The surface this binder covers is a largely hydrophobic patch, built from helices and their adjoining loops and bordered by acidic side chains. It belongs to a carrier domain-containing protein from Bacillota, and the sequence shown may be just one domain of that protein.

Target: MQQSPVTVEQIITMISEVKQDPSCLTRLDRDSDIIHDAGLDSIQLIHFILRVEDDFNVEIDFEEFDMEHLGSIQAFCNFVSLEANQGQAVEEQVKTV

Starting design, an 85-residue minibinder: SLEDQILVAKAEAFFIDPMGSVPSLRGEPVDENLVDEYERLAKEALSVVQAPVPDVERVKELSKQIVHALYKIIKDILRKKAENQ

Co-folded model of the target and the binder:
């Protein structure tokens, strides 16, 4: 199963696709703010989140979600990687205890 | 603090643009209750960020609630469009 940690490169690529702006690939780095530096509006942010959930097979827990997780691409990668582990345990009830 | 001022400025830029999207969202196939909740949160957030001394703690809380409310709206729209088409 593709449960590898989410990488900064993967997230930047998704941002560039949601915005349809390939300059994101060279402009953004692990310290970039996903809202302010990437320039996502609120609807683009939701489409980005949905893309992340689909591509990484995760379900983001909005009880645990914080705007600080969008404060840098690295912070978001860390959050999604944790969600992937937790979501796997929750959504695949027969695999682990 | 400078960190708090930056947070409030980011929230203001993020919330003001989306407030104009409410009429467009109401034109989509979506549960009206979801849009009502989003509109209520966005109106409160706009009021809070434009206050002379913004309540940073409230800004942080409203920001996450708004992201979640809009997430529910977009998922509902996408689901209903798939069913109607």
């Amino acid at each position: 199963m593709q449960q590898s940690p989410v990488t900064v490169e993967q997230i930047i690529t998704m941002i560039s696709e949601v915005k349809q702006d390939p300059s994101c690939l060279t402009r953004l780095d692990r310290d970039s703010d996903i809202i302010h530096d990437a320039g996502l509006d609120s609807i683009q942010l939701i489409h980005f989140i949905l893309r992340v959930e689909d591509d990484f097979n995760v379900e983001i827990d909005f009880e645990e979600f914080d705007m600080e997780h969008l404060g840098s691409i690295q912070a978001f990668c860390n959050f999604v990687s944790l969600e992937a582990n937790q979501g796997q345990a929750v959504e695949e009830q027969v695999k682990t205890v | 603090s400078l960190e708090d001022q930056i947070l409030v400025a980011k929230a203001e830029a993020f919330f003001i643009d989306p407030m104009g999207s409410v009429p467009s969202l109401r034109g989509e196939p979506v549960d009206e209750n979801l849009v009502d909740e989003y509109e209520r949160l966005a109106k409160e957030a706009l009021s809070v960020v434009q206050a002379p001394v913004p309540d940073v703690e409230r800004v942080k809380e409203l920001s996450k609630q708004i992201v979640h409310a809009l997430y529910k709206i977009i998922k509902d729209i996408l689901r209903k469009k798939a069913e109607n088409q």

Nothing here has been measured: every structure and every effect on binding is a model's prediction.

At the start, the binder engages the target with two helices. On helix 1, K10 forms a salt bridge with target D33 and rests against H36, while F14 lies against target I35, S42 and L45. Helix 3 contributes S63, V67, H68, L70, Y71, I74 and K75, which run across the patch from target M67 to target L50. Both chains have an L70, so take care to keep them apart.

Round 1 tests K10->R, K60->R and L70->V, and the predicted effect is strongly detrimental. Arginine keeps the charge at binder position 10, yet holds neither the salt bridge to target D33 nor the contact with H36. On helix 3, R60 loses a faint touch on target M67, and the shorter V70 keeps target S42 and I46 but misses I43. The binder shifts, and its Y71 comes off target I46 and I49. Edits that look conservative can together move an interface. The starting design stays.

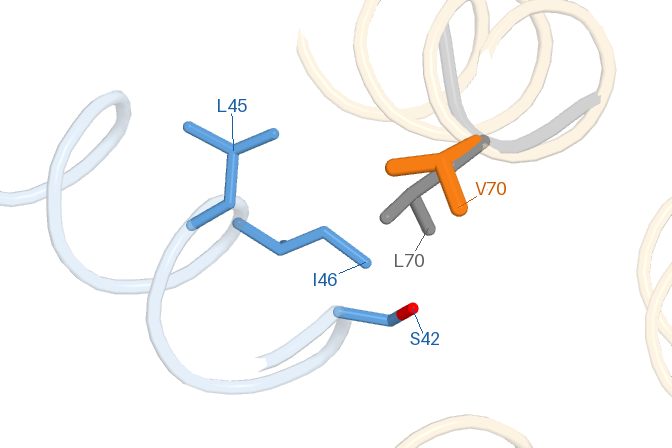
L70->V near target S42, L45 and I46, with the old binder laid onto the new pose, the old side chain gray, the new one orange and target residues blue. Each close-up shows one of several predicted models, with close polar atoms joined by dashes; the description keeps to bonds found in a majority of the models.

In round 2, G27->K is compared with the starting design, and its predicted binding is about equivalent. Neither glycine nor lysine makes a lasting contact from this helix 1 position, which plausibly explains the indifference, although binder V67 does lose its contact with target F65. The edit is not kept.

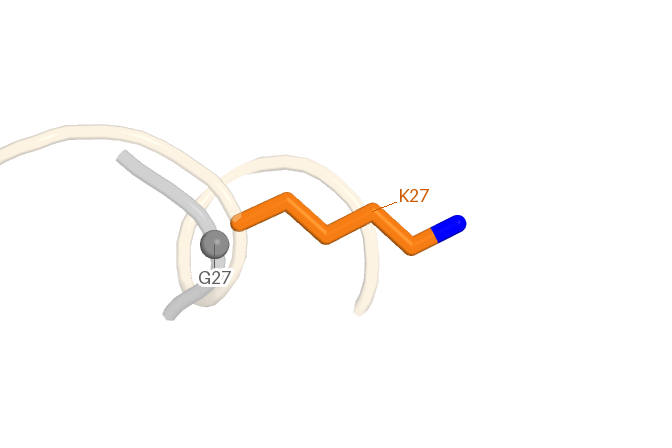
G27->K, with no target residue near enough to be drawn.

Round 3 sets G27->K, P52->E and S63->W against the starting design: a large predicted advantage to the variant. Binder position 27 and loop position 52 stay clear of the target. On helix 3, serine 63 reaches only target M67, whereas tryptophan spreads over target F65, D66, M67 and L70. Binder L7 also gains target M67, and binder V67 gains target F62. Burying a broad ring against nonpolar side chains is the likeliest explanation, though the tryptophan is not tested alone. All three edits carry forward.

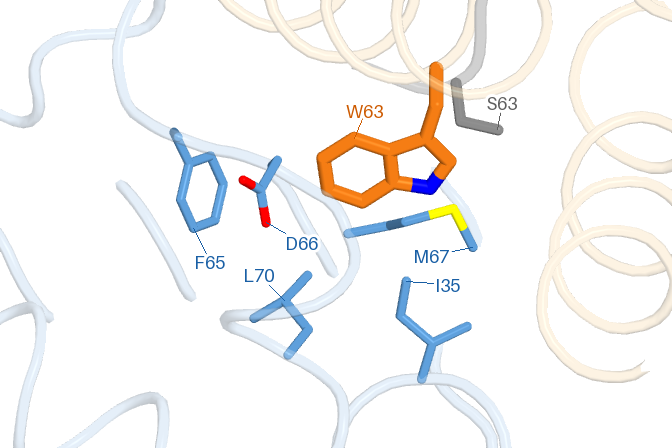
S63->W among target I35, F65, D66, M67 and L70.

Round 4 tries K10->L, W63->Y and Y71->W, and the computed verdict is heavily unfavorable. The variant cannot be placed reliably on the target, so we know only what is disturbed: the salt bridge from binder K10, the packing of W63, and the seat of Y71, which lies against target I46, I49, L50 and F62 and hydrogen-bonds to E53. No single edit can be blamed, and none is kept.

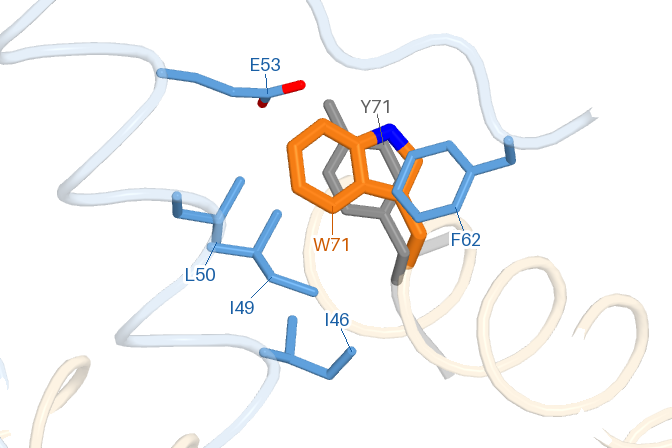
Y71->W with target I46, I49, L50, E53 and F62, the variant laid onto the earlier design's pose.

In round 5, S21->T, P29->D and W63->F are weighed against the best design so far, and binding is predicted to be worse. On helix 1, T21 settles against target I43, which serine only brushes, while loop position 29 remains out of contact. Binder F63 keeps target M67 and L70 but gives up F65 and D66. The smaller ring probably cannot span the site, and the edits are dropped.

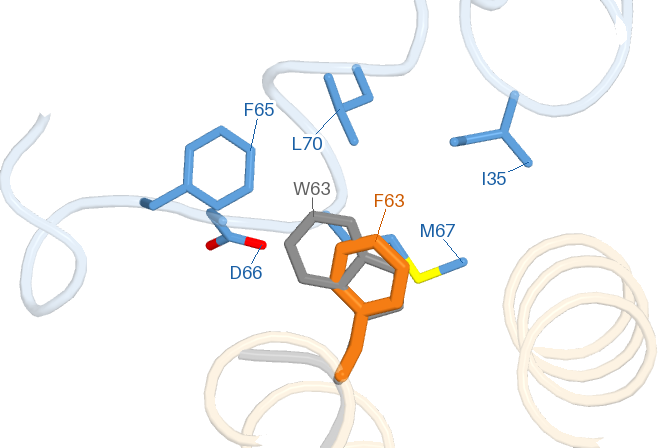
W63->F beside target I35, F65, D66, M67 and L70.

Round 6 puts Q5->R, W63->S and K81->R against the best design so far, which keeps its place by a wide predicted margin. Binder positions 5 and 81 make no stable contact before or after. Serine 63 again reaches only target M67, and the contacts that binder L7 and V67 gained in round 3 disappear. Since K27 and E52 are still present in the binder, this strengthens the inference that tryptophan drives that earlier gain.

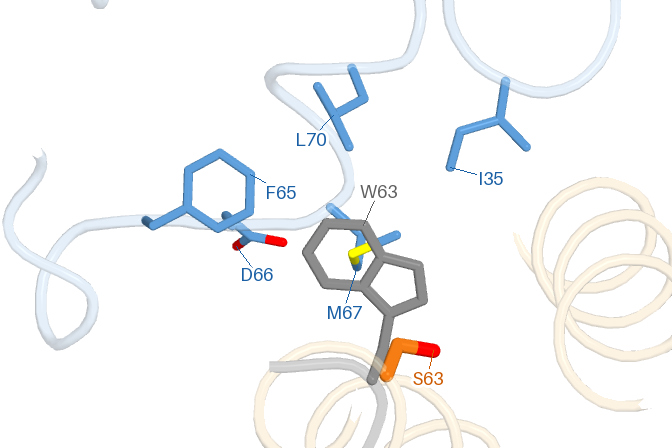
W63->S beside target I35, F65, D66, M67 and L70.

Round 7 tests F14->K, Y38->R and L70->V, with a strongly detrimental predicted effect. No dependable bound arrangement emerges. Lysine brings a charge to where binder F14 covers target I35 and L45, which is probably costly. However, helix 2 also loses a tyrosine that grazes target S42, and binder L70 is shortened again, so the causes cannot be separated. The variant is set aside.

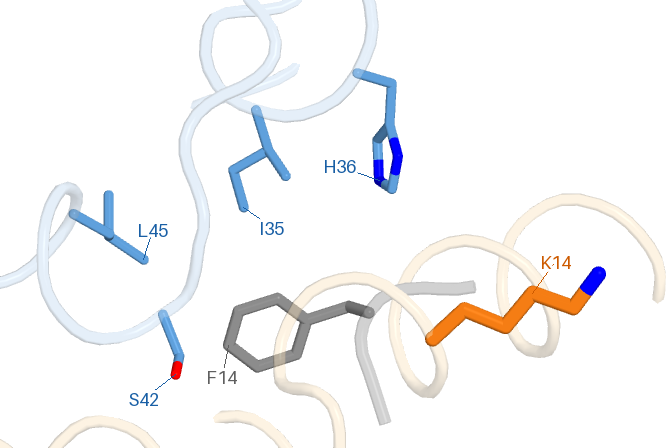
F14->K with target I35, H36, S42 and L45, the variant laid onto the earlier design's pose.

In round 8, K10->L, S21->V and V67->Y are compared with the best design so far, and modelled binding is far worse. Binder L10 cannot form the salt bridge to target D33 or the lysine's hydrogen bond to the H36 backbone. Binder V21 meets target I43. Binder Y67 keeps target F62 and F65 and adds I46 and I49, but its neighbor Y71 loses packing against target I49 and E53. The two tyrosines may compete for space. These edits are discarded.

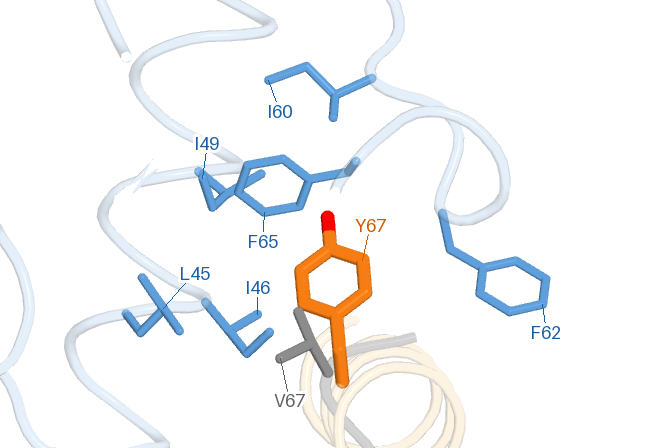
V67->Y among target L45, I46, I49, I60, F62 and F65.

Round 9 matches L7->I, K64->Y and H68->W against the best design so far: a large predicted advantage to the existing design, which stays. Binder position 7 moves from target M67 and E68 to H36. Binder Y64 reaches target M67 but gives up the lysine's hydrogen bond to the backbone of target E63. Binder W68 adds target I49 and F65 to the histidine's contact with F62. The extra aromatic packing apparently does not repay what is displaced.

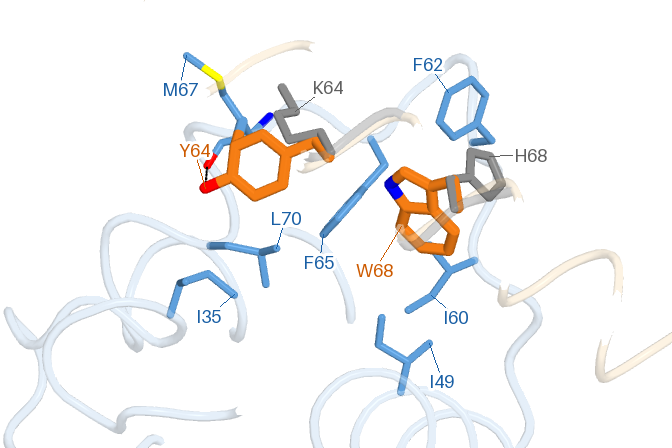
K64->Y and H68->W with target I35, I49, I60, F62, F65, M67 and L70, the old binder laid onto the new pose.

Round 10 tries K10->M, L25->R and V67->I, and the computed verdict is sharply negative. Binder M10 rests on target I35 in place of the polar links to D33 and H36, and R25 loses a glancing contact with target I43. Binder I67 only skims the patch where valine sits against target F62 and F65. The loosening seems to spread: binder W63 loses target F65, and binder L70 loses target S42 and I43. Nothing is kept.

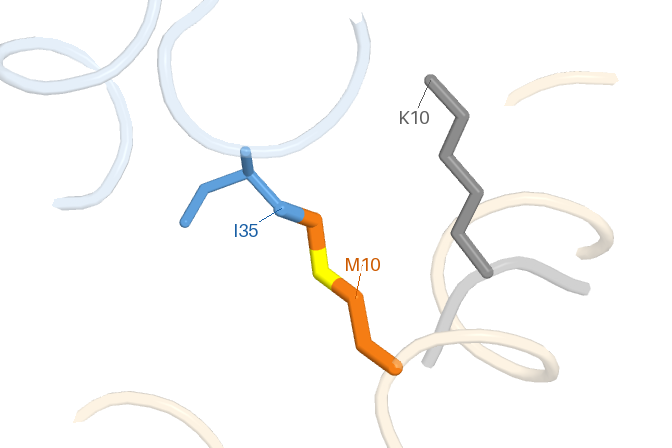
K10->M near target I35, with the old binder laid onto the new pose.

In round 11, P18->V is weighed against the best design so far, and its predicted binding is far better. Its own contacts do not explain this, since proline and valine both just graze target S42. Next door, binder D17 gains packing against target D41, while binder L70 loses target I43. Proline lacks the backbone amide hydrogen that helices rely on, so replacing it may let helix 1 settle more favorably. The edit carries forward.

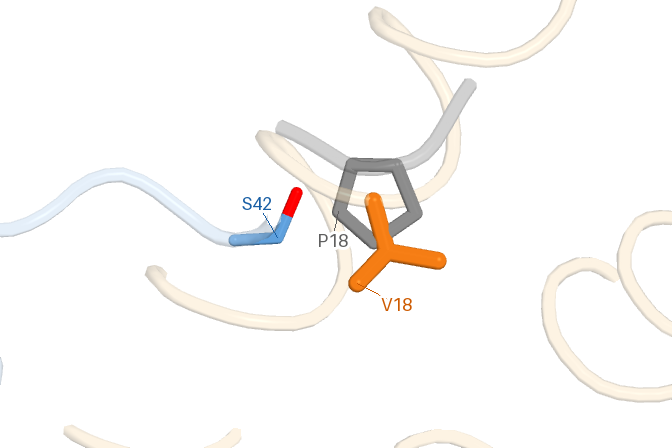
P18->V beside target S42.

Round 12 sets F14->W, W63->K and K64->M against this updated design, and the prediction strongly favors leaving it unchanged. Binder W14 trades target L45 for H36, and the salt bridge from binder K10 is lost. Binder K63 hydrogen-bonds to target H36 but retains only M67 of the tryptophan's partners. Binder M64 takes over target F65, D66, M67 and L70, giving up the bond to E63. Covering the same residues from another position appears to be no substitute.

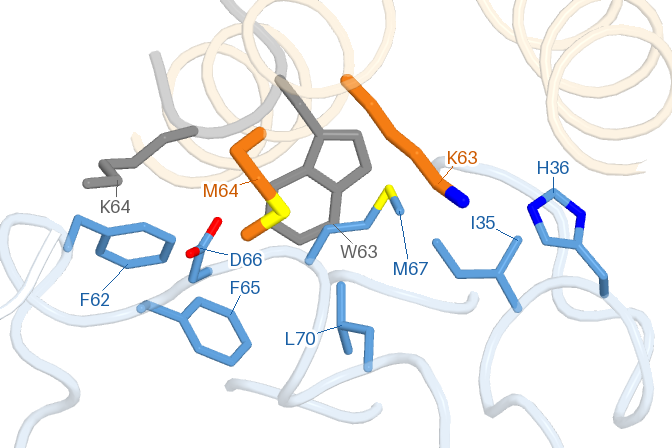
K64->M and W63->K with target I35, H36, F62, F65, D66, M67 and L70.

Round 13 tests K10->H, F14->Q and I74->Y, and the predicted effect is very damaging. Binder H10 still touches target H36 but has no salt bridge. Binder Q14 swaps the ring's packing for a hydrogen bond to the backbone of target L40, and binder D17 loses its hold on target D41 and the S42 backbone. On helix 3, Y74 extends from target I46 to H47 and L50, and binder K75 pairs with target E53. The helix 1 losses may outweigh those additions, and the variant is dropped.

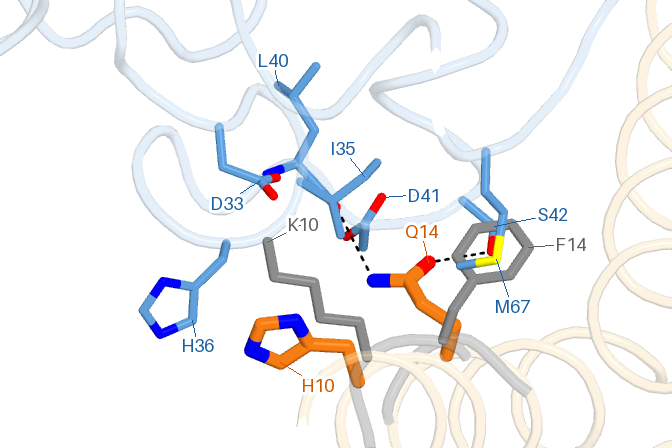
F14->Q and K10->H with target D33, I35, H36, L40, D41, S42 and M67.

In round 14, L7->F, K10->Q and D17->S are compared with the best design so far, and binding is expected to be worse. Binder F7 keeps target M67, and S17 preserves the hydrogen bonds to target S42 but loses D41. Binder Q10 touches target H36 without the backbone hydrogen bond or the bridge to D33. Losing the charge pair is again a plausible cost. The edits are not adopted.

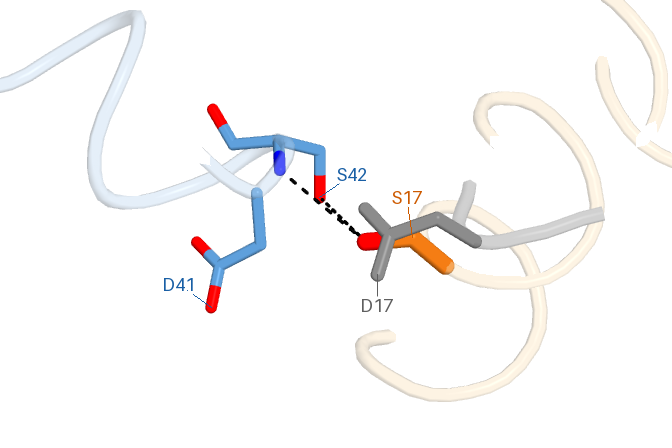
D17->S beside target D41 and S42.

Round 15 puts A13->T against the best design so far: roughly a tie in predicted binding. On helix 1, threonine lies against target H36, which alanine hardly reaches. So small an addition seems to be worth little, and alanine stays.

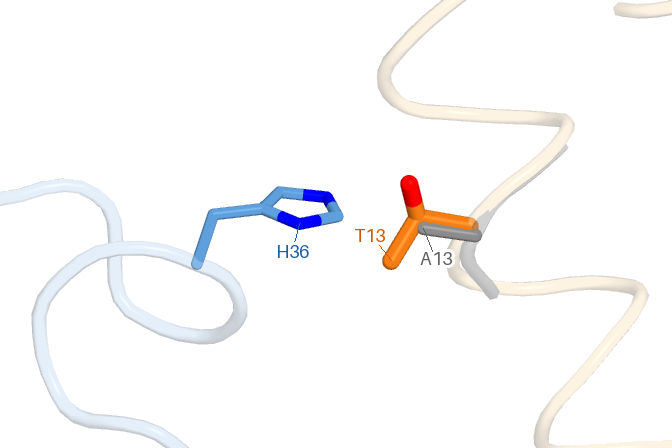
A13->T beside target H36.

Round 16 tries F14->W, Y38->N and V67->D, and the computed verdict is strongly detrimental. The binder adopts a different pose. Its W14 keeps target I35 but exchanges S42 and L45 for H36 and D41, and its N38 loses the light touch on target S42. Binder D67 leaves target F62 and F65 to hydrogen-bond with H36, probably because a carboxylate is costly to bury against phenylalanines. None of these edits is kept.

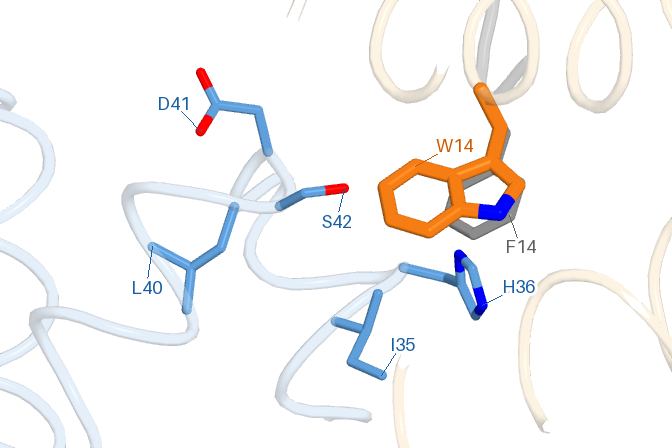
F14->W with target I35, H36, L40, D41 and S42, the old binder laid onto the new pose.

The best design overall comes from round 11 and carries P18->V, G27->K, P52->E and S63->W. It is predicted to bind far better than the start, with a confidently modelled interface.

Final design: SLEDQILVAKAEAFFIDVMGSVPSLRKEPVDENLVDEYERLAKEALSVVQAEVPDVERVKELWKQIVHALYKIIKDILRKKAENQ

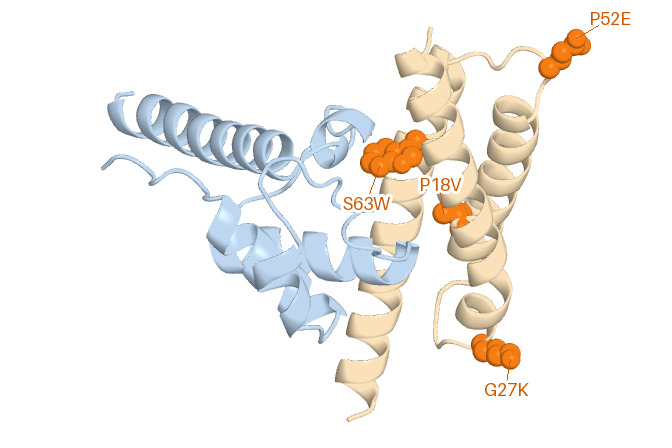
The whole final complex, with the target pale blue, the binder pale orange and side chains that differ from the start as orange spheres.

What, then, do the predictions favor against this target? On binder helix 3, they favor tryptophan at 63, spanning target F65, D66, M67 and L70. Alongside it, they favor a compact binder V67 against target F62 and F65, binder L70 and Y71 over target I46, and binder K64 reaching the backbone of target E63. On helix 1, they favor K10 paired with target D33, F14 over target I35 and L45, and valine over proline at 18, next to where binder D17 meets target D41 and S42.

Of these preferences, only valine 18 is established by a lone edit; the rest are inferred from combinations. With that caution, the predictions argue against replacing binder K10, shrinking W63, putting charges at nonpolar positions 14 and 67, or adding bulk that gains contacts at the expense of existing ones.